Engineer: The serine that normally carries an acyl carrier protein's phosphopantetheine arm sits in the site on our target, an acyl carrier protein from Streptomycetaceae.

The target is MSATRSGVELSPERKAQVKEIVCEVLEVDPAEVLDSTLFIEELDADSLRTIEMLAGLERTLGIDLAEAPIEGMVNLDGVYAVVAESEAK

The starting nanobody is QVQLVETGGGLVQAGGSLRLSCAASGRTFSRIVMAWFRQAPGTEREFVALILRGLLTHYADSVKGRFVISRDNDKNMAYLQMNSLKSEDTAIYYCGAINLSDFTPGSEGLYKWYWGQGTQVTVSS

In silico complex, binder last:
């Protein structure tokens, strides 16, 4: 019964790659961004930035985000979870 | 390959409304950013609105609050509801589509978009 053991976390190297993509899209300094920093409330992200983020992640990482749950992508922690779930498939 | 056909253009008085439709064909509709652009004679093609999945939308400042973009993924349709029309809205309206992975903001990426033939909207004063 291995179904209850899902939840593989991204490696530190993969998280750094994701963070670089996200911060480039949001035009922010990665050194100024915590994993918990809220994109909309603290970094003034909008729907266009969210679409750019999805596009950049798909293009750079070669993953399929067409059906990704975007509601939880409110900060880097949320993005890490979405990417990890996509790669675990 | 995506093919796009616009309908719903026409002549309308200022203050009136029109609804444009765009029928899309292709295998990966959910992975596509859909948009409306417009072009008046002697001008460049101008962004109007875009949508991904029916959730994520973005509008040009000139139409925000008056136009509403939507899509029906089951029917492979995108729509543009245009309210409170003004004479400066007169243009050929084009439906555009681009794969999510190719999407970049700005004019240098427009060559990657698929385009429909356009539908004329004329707003009389």

How do they meet?

Analyst: Every structure and binding outcome here is computed, not measured. Numbering runs sequentially along each chain, without an antibody scheme. The binder's CDR2 and CDR3 loops cover the target helix running from that serine, Ser47, to Arg59. CDR1 and CDR2 reach the following target loop, around Asp64 to Ile70.

Engineer: The first candidate swaps the binder's glycine 54 to proline in CDR2 and proline 105 to valine in CDR3. Is the target held more firmly?

Analyst: Yes, more firmly in the prediction, so this becomes the working design. Val105 keeps proline's contact with target Glu52 and adds Leu48, a natural hydrophobic partner. Binder Leu100 also reaches target Ala66. Position 54 makes no steady contact either way, though proline could help by stiffening the loop.

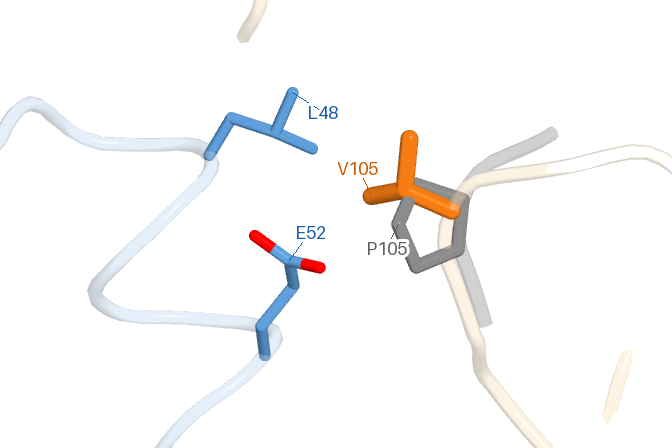
Proline 105 to valine beside target Leu48 and Glu52, with the old side chain gray, the new orange and target residues blue. The close-ups each come from a single predicted structure, whose polar contacts are dashed; a bond that most other predictions lack is treated as absent in the text.

Engineer: Do isoleucine 98 to valine, threonine 104 to valine and lysine 112 to isoleucine, all in CDR3, sacrifice strength?

Analyst: No, predicted strength is about preserved, and the working design stays. Positions 98 and 112 remain off the interface, and 104 still only grazes target Arg59.

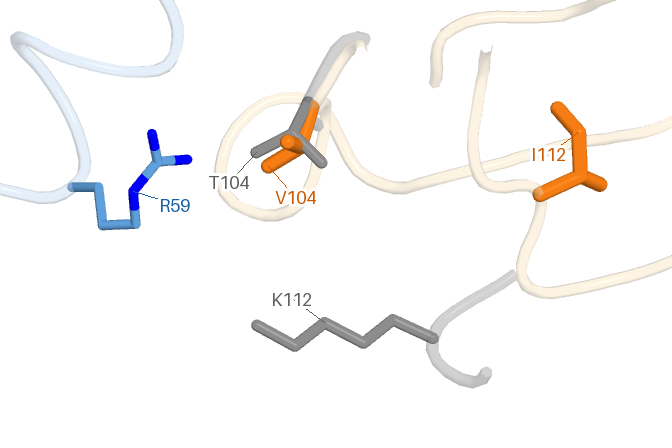
Threonine 104 to valine and lysine 112 to isoleucine, with target Arg59.

Engineer: Up, down or flat after serine 30 to tyrosine and arginine 31 to histidine in CDR1, plus serine 101 to tryptophan in CDR3?

Analyst: Predicted binding goes down. Tyr30 loses serine's hydrogen bond to target Glu67. His31, largely neutral, makes hydrogen bonds where arginine made salt bridges to target Glu58 and Asp64. Trp101 loses contact with that Glu58. Weaker pairing with these acids may be the cost.

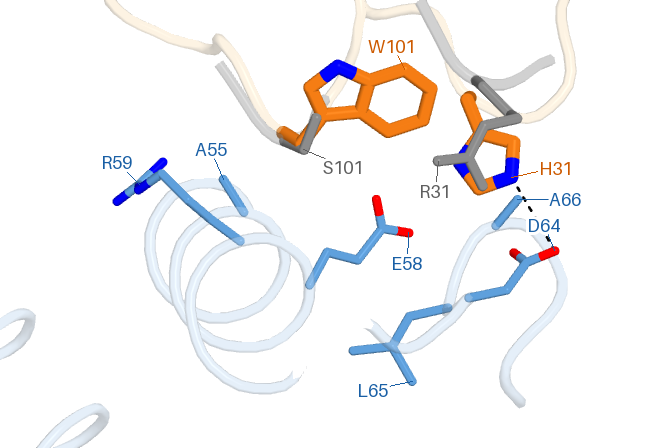
Arginine 31 to histidine and serine 101 to tryptophan, near target Glu58, Arg59 and Asp64.

Engineer: With serine 101 to asparagine, aspartate 102 to glutamate and phenylalanine 103 to methionine, does it bind more tightly?

Analyst: No, it is predicted far less tight, and no reliable pose emerges. Phe103 lay against target Leu48, Ile51, Glu52 and Ala55. Flexible methionine may replace that ring poorly, but new contacts can't be judged.

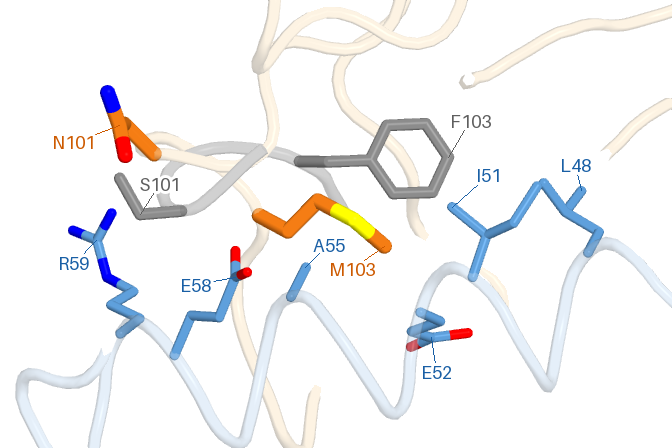
Phenylalanine 103 to methionine and serine 101 to asparagine, near target Leu48, Ile51 and Arg59.

Engineer: Would you expect valine 33 to tryptophan in CDR1, leucine 56 to alanine in CDR2 and phenylalanine 103 to isoleucine to loosen the hold?

Analyst: Yes, the modelled hold loosens greatly, and the binder docks differently. Trp33, where valine hardly reached the target, now meets its Leu54, Ala55 and Glu58. Ala56 loses leucine's seat on target Ser47, Thr50, Ile51 and Ile70, while Ile103 leaves target Leu48 and Ile51. Shrinking both hydrophobic anchors may have unseated it.

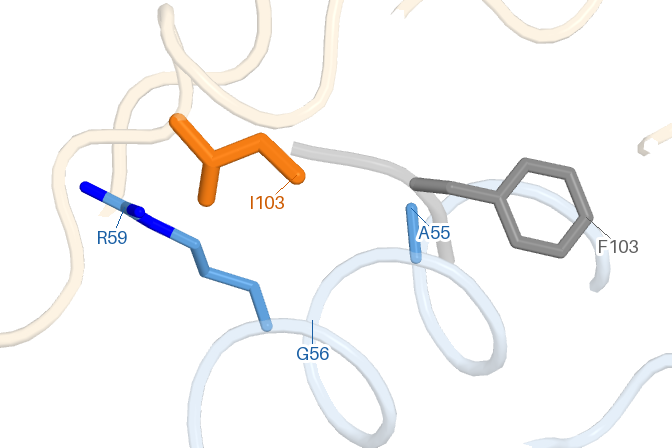
Phenylalanine 103 to isoleucine near target Ala55 and Arg59, with the old binder overlaid on the new pose.

Engineer: Do serine 30 to threonine, arginine 53 to glycine in CDR2 and aspartate 102 to glutamine give a firmer grip?

Analyst: No, the predicted grip is far weaker. Gly53 has no side chain to bond with the backbone of target Ala68. Thr30 loses the bond to target Glu67, and binder Arg31 loses both salt bridges, so the target loop seems poorly secured.

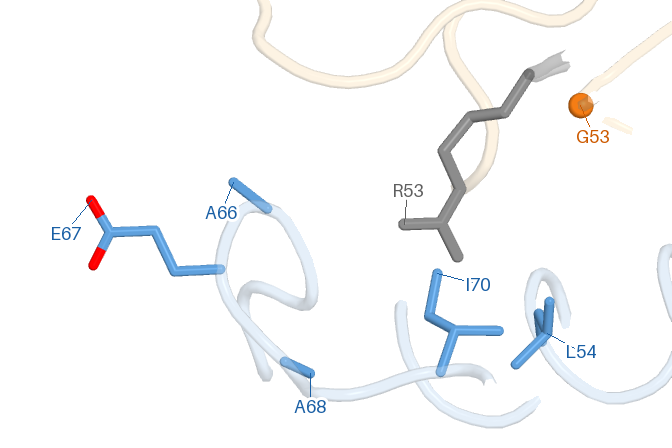
Arginine 53 to glycine, beside target Ala66, Glu67 and Ala68.

Engineer: Is strength sacrificed by arginine 31 to lysine, arginine 53 to glutamine and threonine 57 to alanine in CDR2?

Analyst: No, predicted strength improves, and all three swaps enter the working design. Gln53's amide bonds to the target backbone at both Ala66 and Ala68, where arginine held only Ala68. Ala57 gains a backbone hydrogen bond to target Ser47, which threonine merely brushed. Lys31 keeps the bridge to target Asp64 but drops Glu58. The new bonds may outweigh that loss.

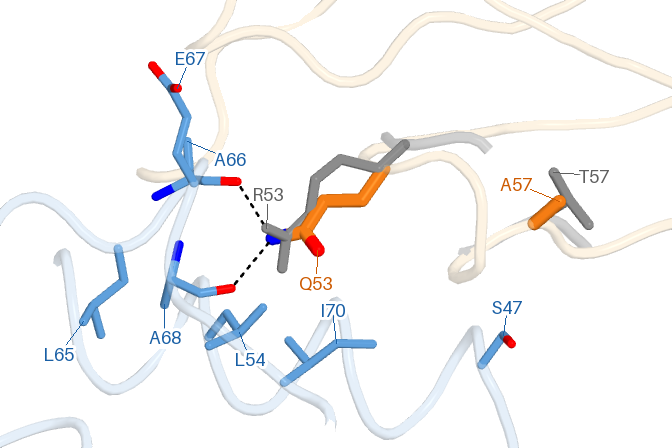
Arginine 53 to glutamine and threonine 57 to alanine, with target Ser47, Ala66 and Ala68.

Engineer: Which way does binding move with isoleucine 32 to tyrosine in CDR1, plus lysine 112 to methionine and tryptophan 113 to aspartate in CDR3?

Analyst: Up, in the prediction, and these are carried forward too. None of these positions steadily touches the target, before or after. Binder Phe103 regains a backbone bond to target Arg59, and Val105 its contact with target Leu48, while Lys31 packs less. Any benefit appears indirect.

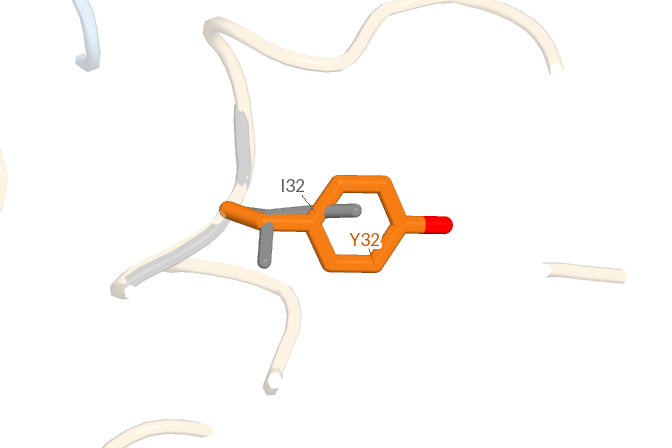
Isoleucine 32 to tyrosine, with no target residue near enough to draw.

Engineer: Is binding tighter with serine 30 to asparagine, leucine 55 to isoleucine in CDR2 and leucine 56 to tryptophan?

Analyst: No, it is computed to be far looser. Asn30 keeps the bond to target Glu67. Ile55 slides from target Ile70 to Glu71, and Trp56 trades target Ser47 for Leu54. Binder Leu52 loses target Ala66, suggesting that the bulky ring disturbs CDR2's fit.

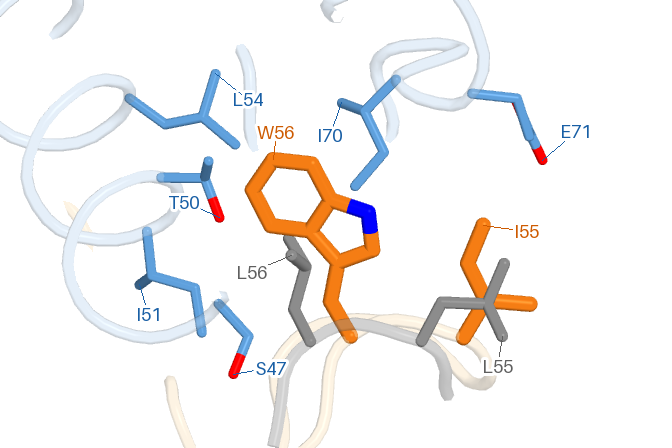
Leucine 56 to tryptophan and leucine 55 to isoleucine, near target Ile51, Leu54, Ile70 and Glu71.

Engineer: Would lysine 31 to arginine, leucine 55 to proline and asparagine 99 to arginine in CDR3 loosen the hold?

Analyst: No, the predicted hold is about unchanged, so the working design stands. Either positive side chain at 31 bridges to target Asp64. Pro55 only skims target Ile70, suggesting leucine's contact there is dispensable, and position 99 hardly engages either way.

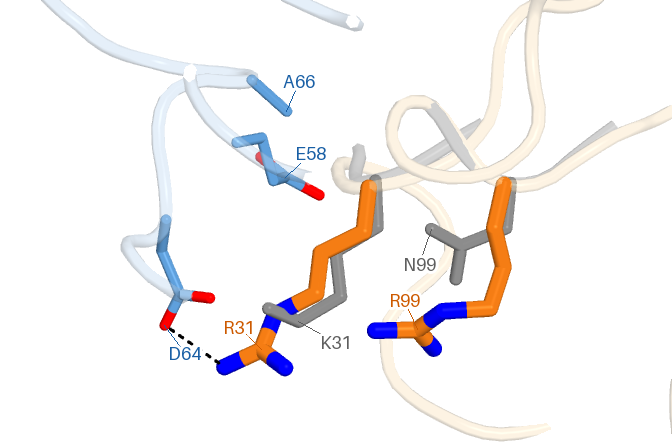
Lysine 31 to arginine and asparagine 99 to arginine, with target Glu58, Asp64 and Ala66.

Engineer: What about asparagine 99 to arginine with leucine 100 to lysine and phenylalanine 103 to lysine? Firmer?

Analyst: No, far less firm in the prediction, with no trustworthy pose. Leu100 covered target Leu54, Ala55, Glu58 and Ala66. Arg99 was tolerated in the previous candidate, so suspicion falls on the lysines, which would be costly to bury on this largely nonpolar surface.

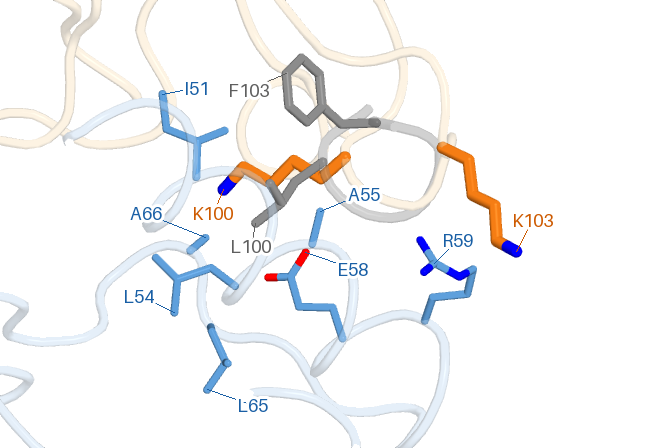
Leucine 100 to lysine and phenylalanine 103 to lysine, near target Ile51, Leu54 and Ala55.

Engineer: Do glutamine 53 to leucine, alanine 57 to asparagine and leucine 100 to histidine cost strength?

Analyst: Yes, a great deal of predicted strength. Leu53 still touches target Ile70 but cannot make glutamine's hydrogen bonds. His100 bonds to target Glu58 yet leaves Leu54 and Ala55. Asn57 keeps the backbone bond, so the other swaps are likelier causes.

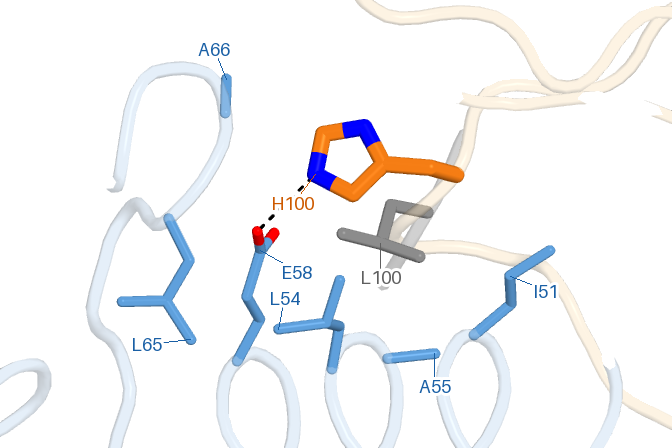
Leucine 100 to histidine, near target Leu54, Ala55 and Glu58.

Engineer: Up, down or flat for serine 30 to aspartate, leucine 52 to proline in CDR2 and glutamine 53 to alanine?

Analyst: Far down, as modelled. Asp30 replaces a hydrogen bond with a negative charge beside target Glu67, which probably repels it. Pro52 keeps target Ile51 but loses Ala66, and Ala53 forfeits both bonds to the target backbone.

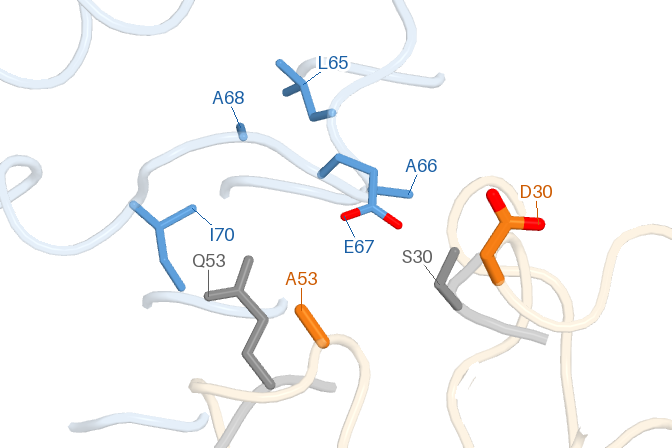
Glutamine 53 to alanine and serine 30 to aspartate, with target Ala66, Glu67 and Ala68.

Engineer: Does the candidate with leucine 55 to glutamate, histidine 58 to phenylalanine in CDR2 and leucine 100 to histidine bind more tightly?

Analyst: No, less tightly in the prediction. Glu55 nearly leaves target Ile70, while Phe58 meets target Leu48 as histidine did. His100 now keeps target Leu54 and Ala55 and adds hydrogen bonds, but those may not repay burying a polar ring.

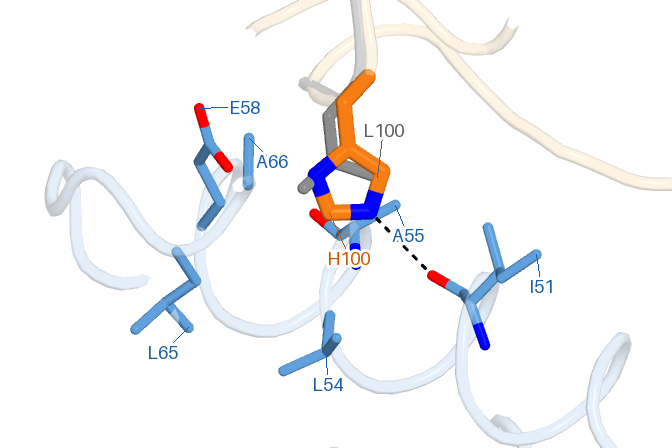
Leucine 100 to histidine, among target Ile51, Leu54, Ala55 and Glu58.

Engineer: Should serine 30 to leucine, leucine 56 to phenylalanine and leucine 100 to threonine loosen the hold?

Analyst: Yes, greatly, by prediction. Leu30 cannot bond to target Glu67, and the shorter Thr100 loses target Leu54 and Ala66. Phe56, like tryptophan, trades target Ser47 for Leu54. Binder Gln53 shifts its bonding from target Ala66 and Ala68 to Leu65, again hinting at a disturbed CDR2.

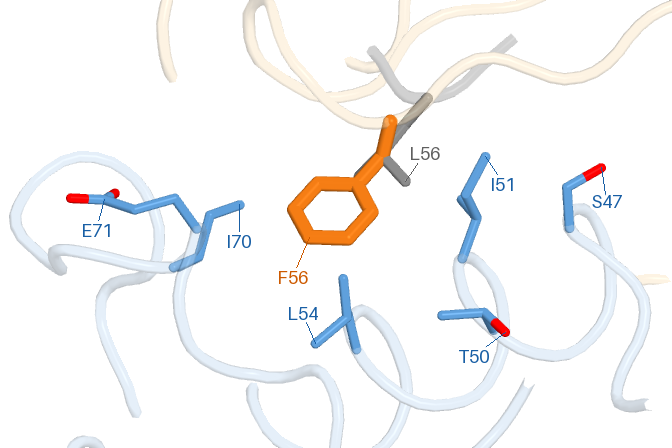
Leucine 56 to phenylalanine, near target Ser47, Ile51, Leu54 and Ile70.

Engineer: Is the target bound more firmly after leucine 52 to glycine, leucine 100 to isoleucine and serine 101 to tyrosine?

Analyst: No, far less firmly in the model. Gly52 all but abandons target Ile51 and loses Ala66. Ile100 loses target Glu58 and Ala66, so shape may matter as well as greasiness. Tyr101 adds packing against target Arg59, apparently without compensating.

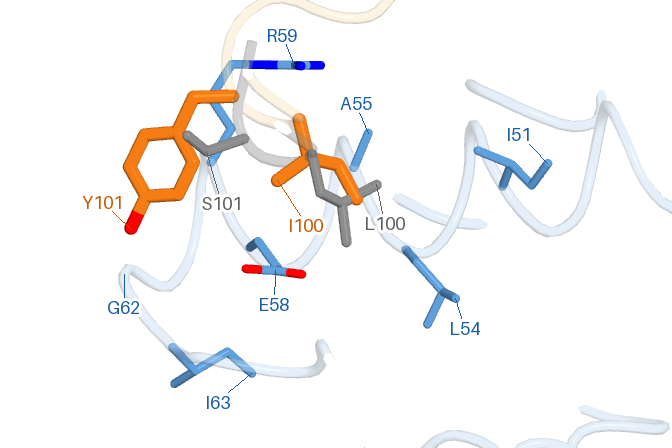
Leucine 100 to isoleucine and serine 101 to tyrosine, near target Leu54, Ala55, Glu58 and Arg59.

Engineer: Do aspartate 102 to leucine and phenylalanine 103 to tryptophan give up strength?

Analyst: Yes, predicted strength falls. Position 102 stays marginal. Trp103 keeps target Leu48, Ile51 and Glu52 but loses Ala55 and the backbone bond to Arg59, so the larger ring probably sits less well.

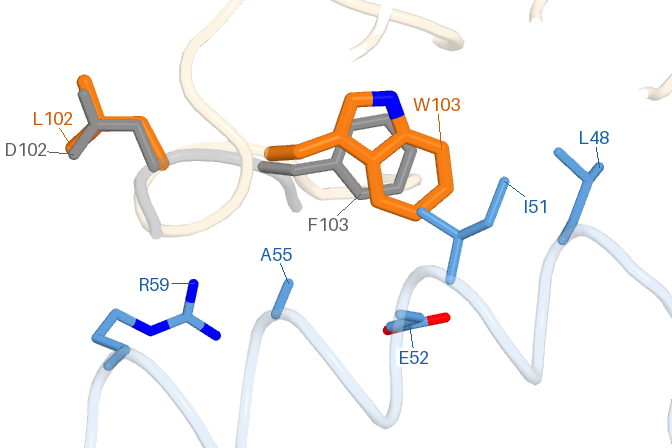
Phenylalanine 103 to tryptophan and aspartate 102 to leucine, with target Leu48, Ile51, Ala55 and Arg59.

Engineer: Where does binding go with leucine 56 to isoleucine, leucine 100 to phenylalanine and serine 101 to asparagine?

Analyst: Sharply down, in the prediction. Ile56, branched nearer the backbone, loses target Ser47 and Thr50. Phe100 adds target Leu65 and Asn101 bonds to target Glu58, but binder Leu52 loses target Ala66. The added contacts may come at the expense of fit.

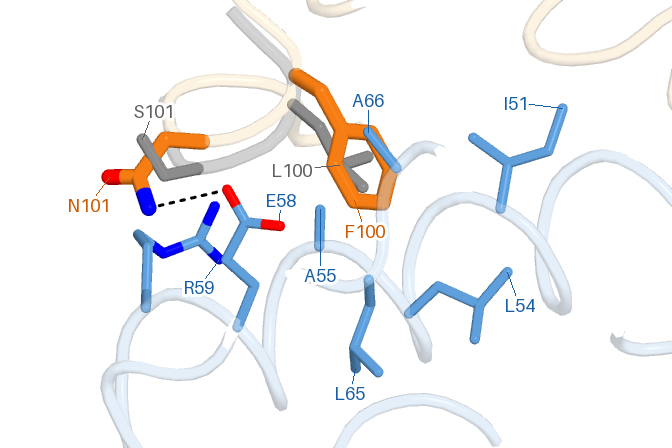
Leucine 100 to phenylalanine and serine 101 to asparagine, near target Leu54, Glu58, Leu65 and Ala66.

Engineer: Do glutamine 53 to tryptophan, aspartate 102 to glutamate and valine 105 to proline make it tighter?

Analyst: No, it is predicted far less tight. Trp53 rests on target Leu54 and Ile70 but loses both bonds to the target backbone, the likeliest cost. Glu102 makes no steady contact, and Pro105 keeps valine's partners.

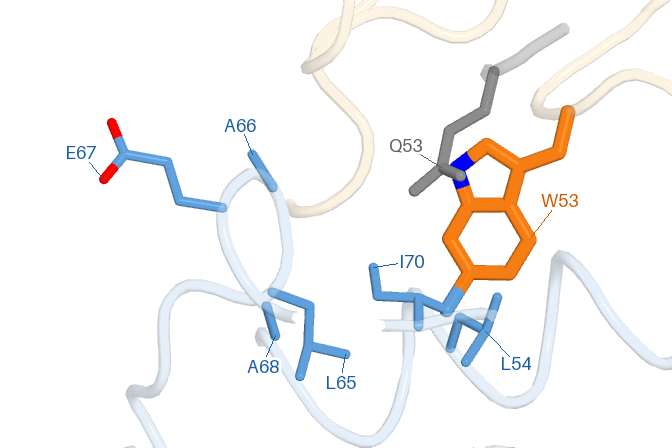
Glutamine 53 to tryptophan, near target Leu54, Ala66, Ala68 and Ile70.

Engineer: Which design comes out best?

Analyst: The eighth candidate, carrying Lys31, Tyr32, Gln53, Pro54, Ala57, Val105, Met112 and Asp113. It is predicted to bind far better than the start, with a confidently modelled interface.

Its sequence is QVQLVETGGGLVQAGGSLRLSCAASGRTFSKYVMAWFRQAPGTEREFVALILQPLLAHYADSVKGRFVISRDNDKNMAYLQMNSLKSEDTAIYYCGAINLSDFTVGSEGLYMDYWGQGTQVTVSS

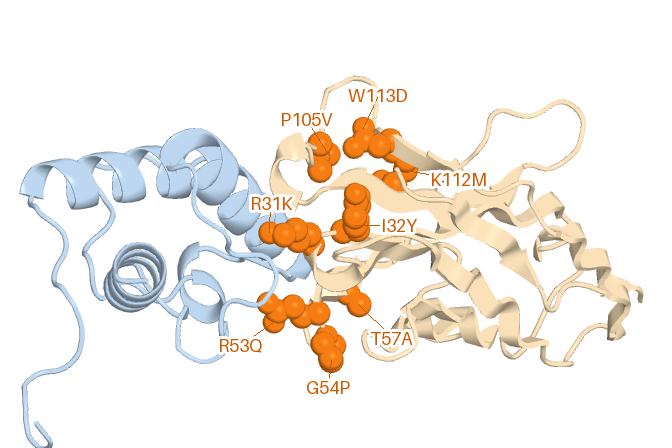
The final complex, with the target pale blue, the binder pale orange and side chains that differ from the start as orange spheres.

Engineer: So what does this target want?

Analyst: Swaps came in groups, so individual preferences are inferences. The predictions favor closely fitting hydrophobic side chains along the target helix: binder leucines at 52, 56 and 100 and phenylalanine at 103, with Val105 beside target Leu48. Backbone bonds from binder 57 to target Ser47, and from 101 and 103 to target Arg59, secure its ends.

On the target loop, they favor polar partners: serine at binder 30 for Glu67, lysine or arginine at 31 for Asp64, and glutamine at 53 for the backbone of Ala66 and Ala68. They disfavor a negative charge at 30, losing the hydrogen bonds at 53, and enlarging, shrinking, reshaping or charging the hydrophobic anchors.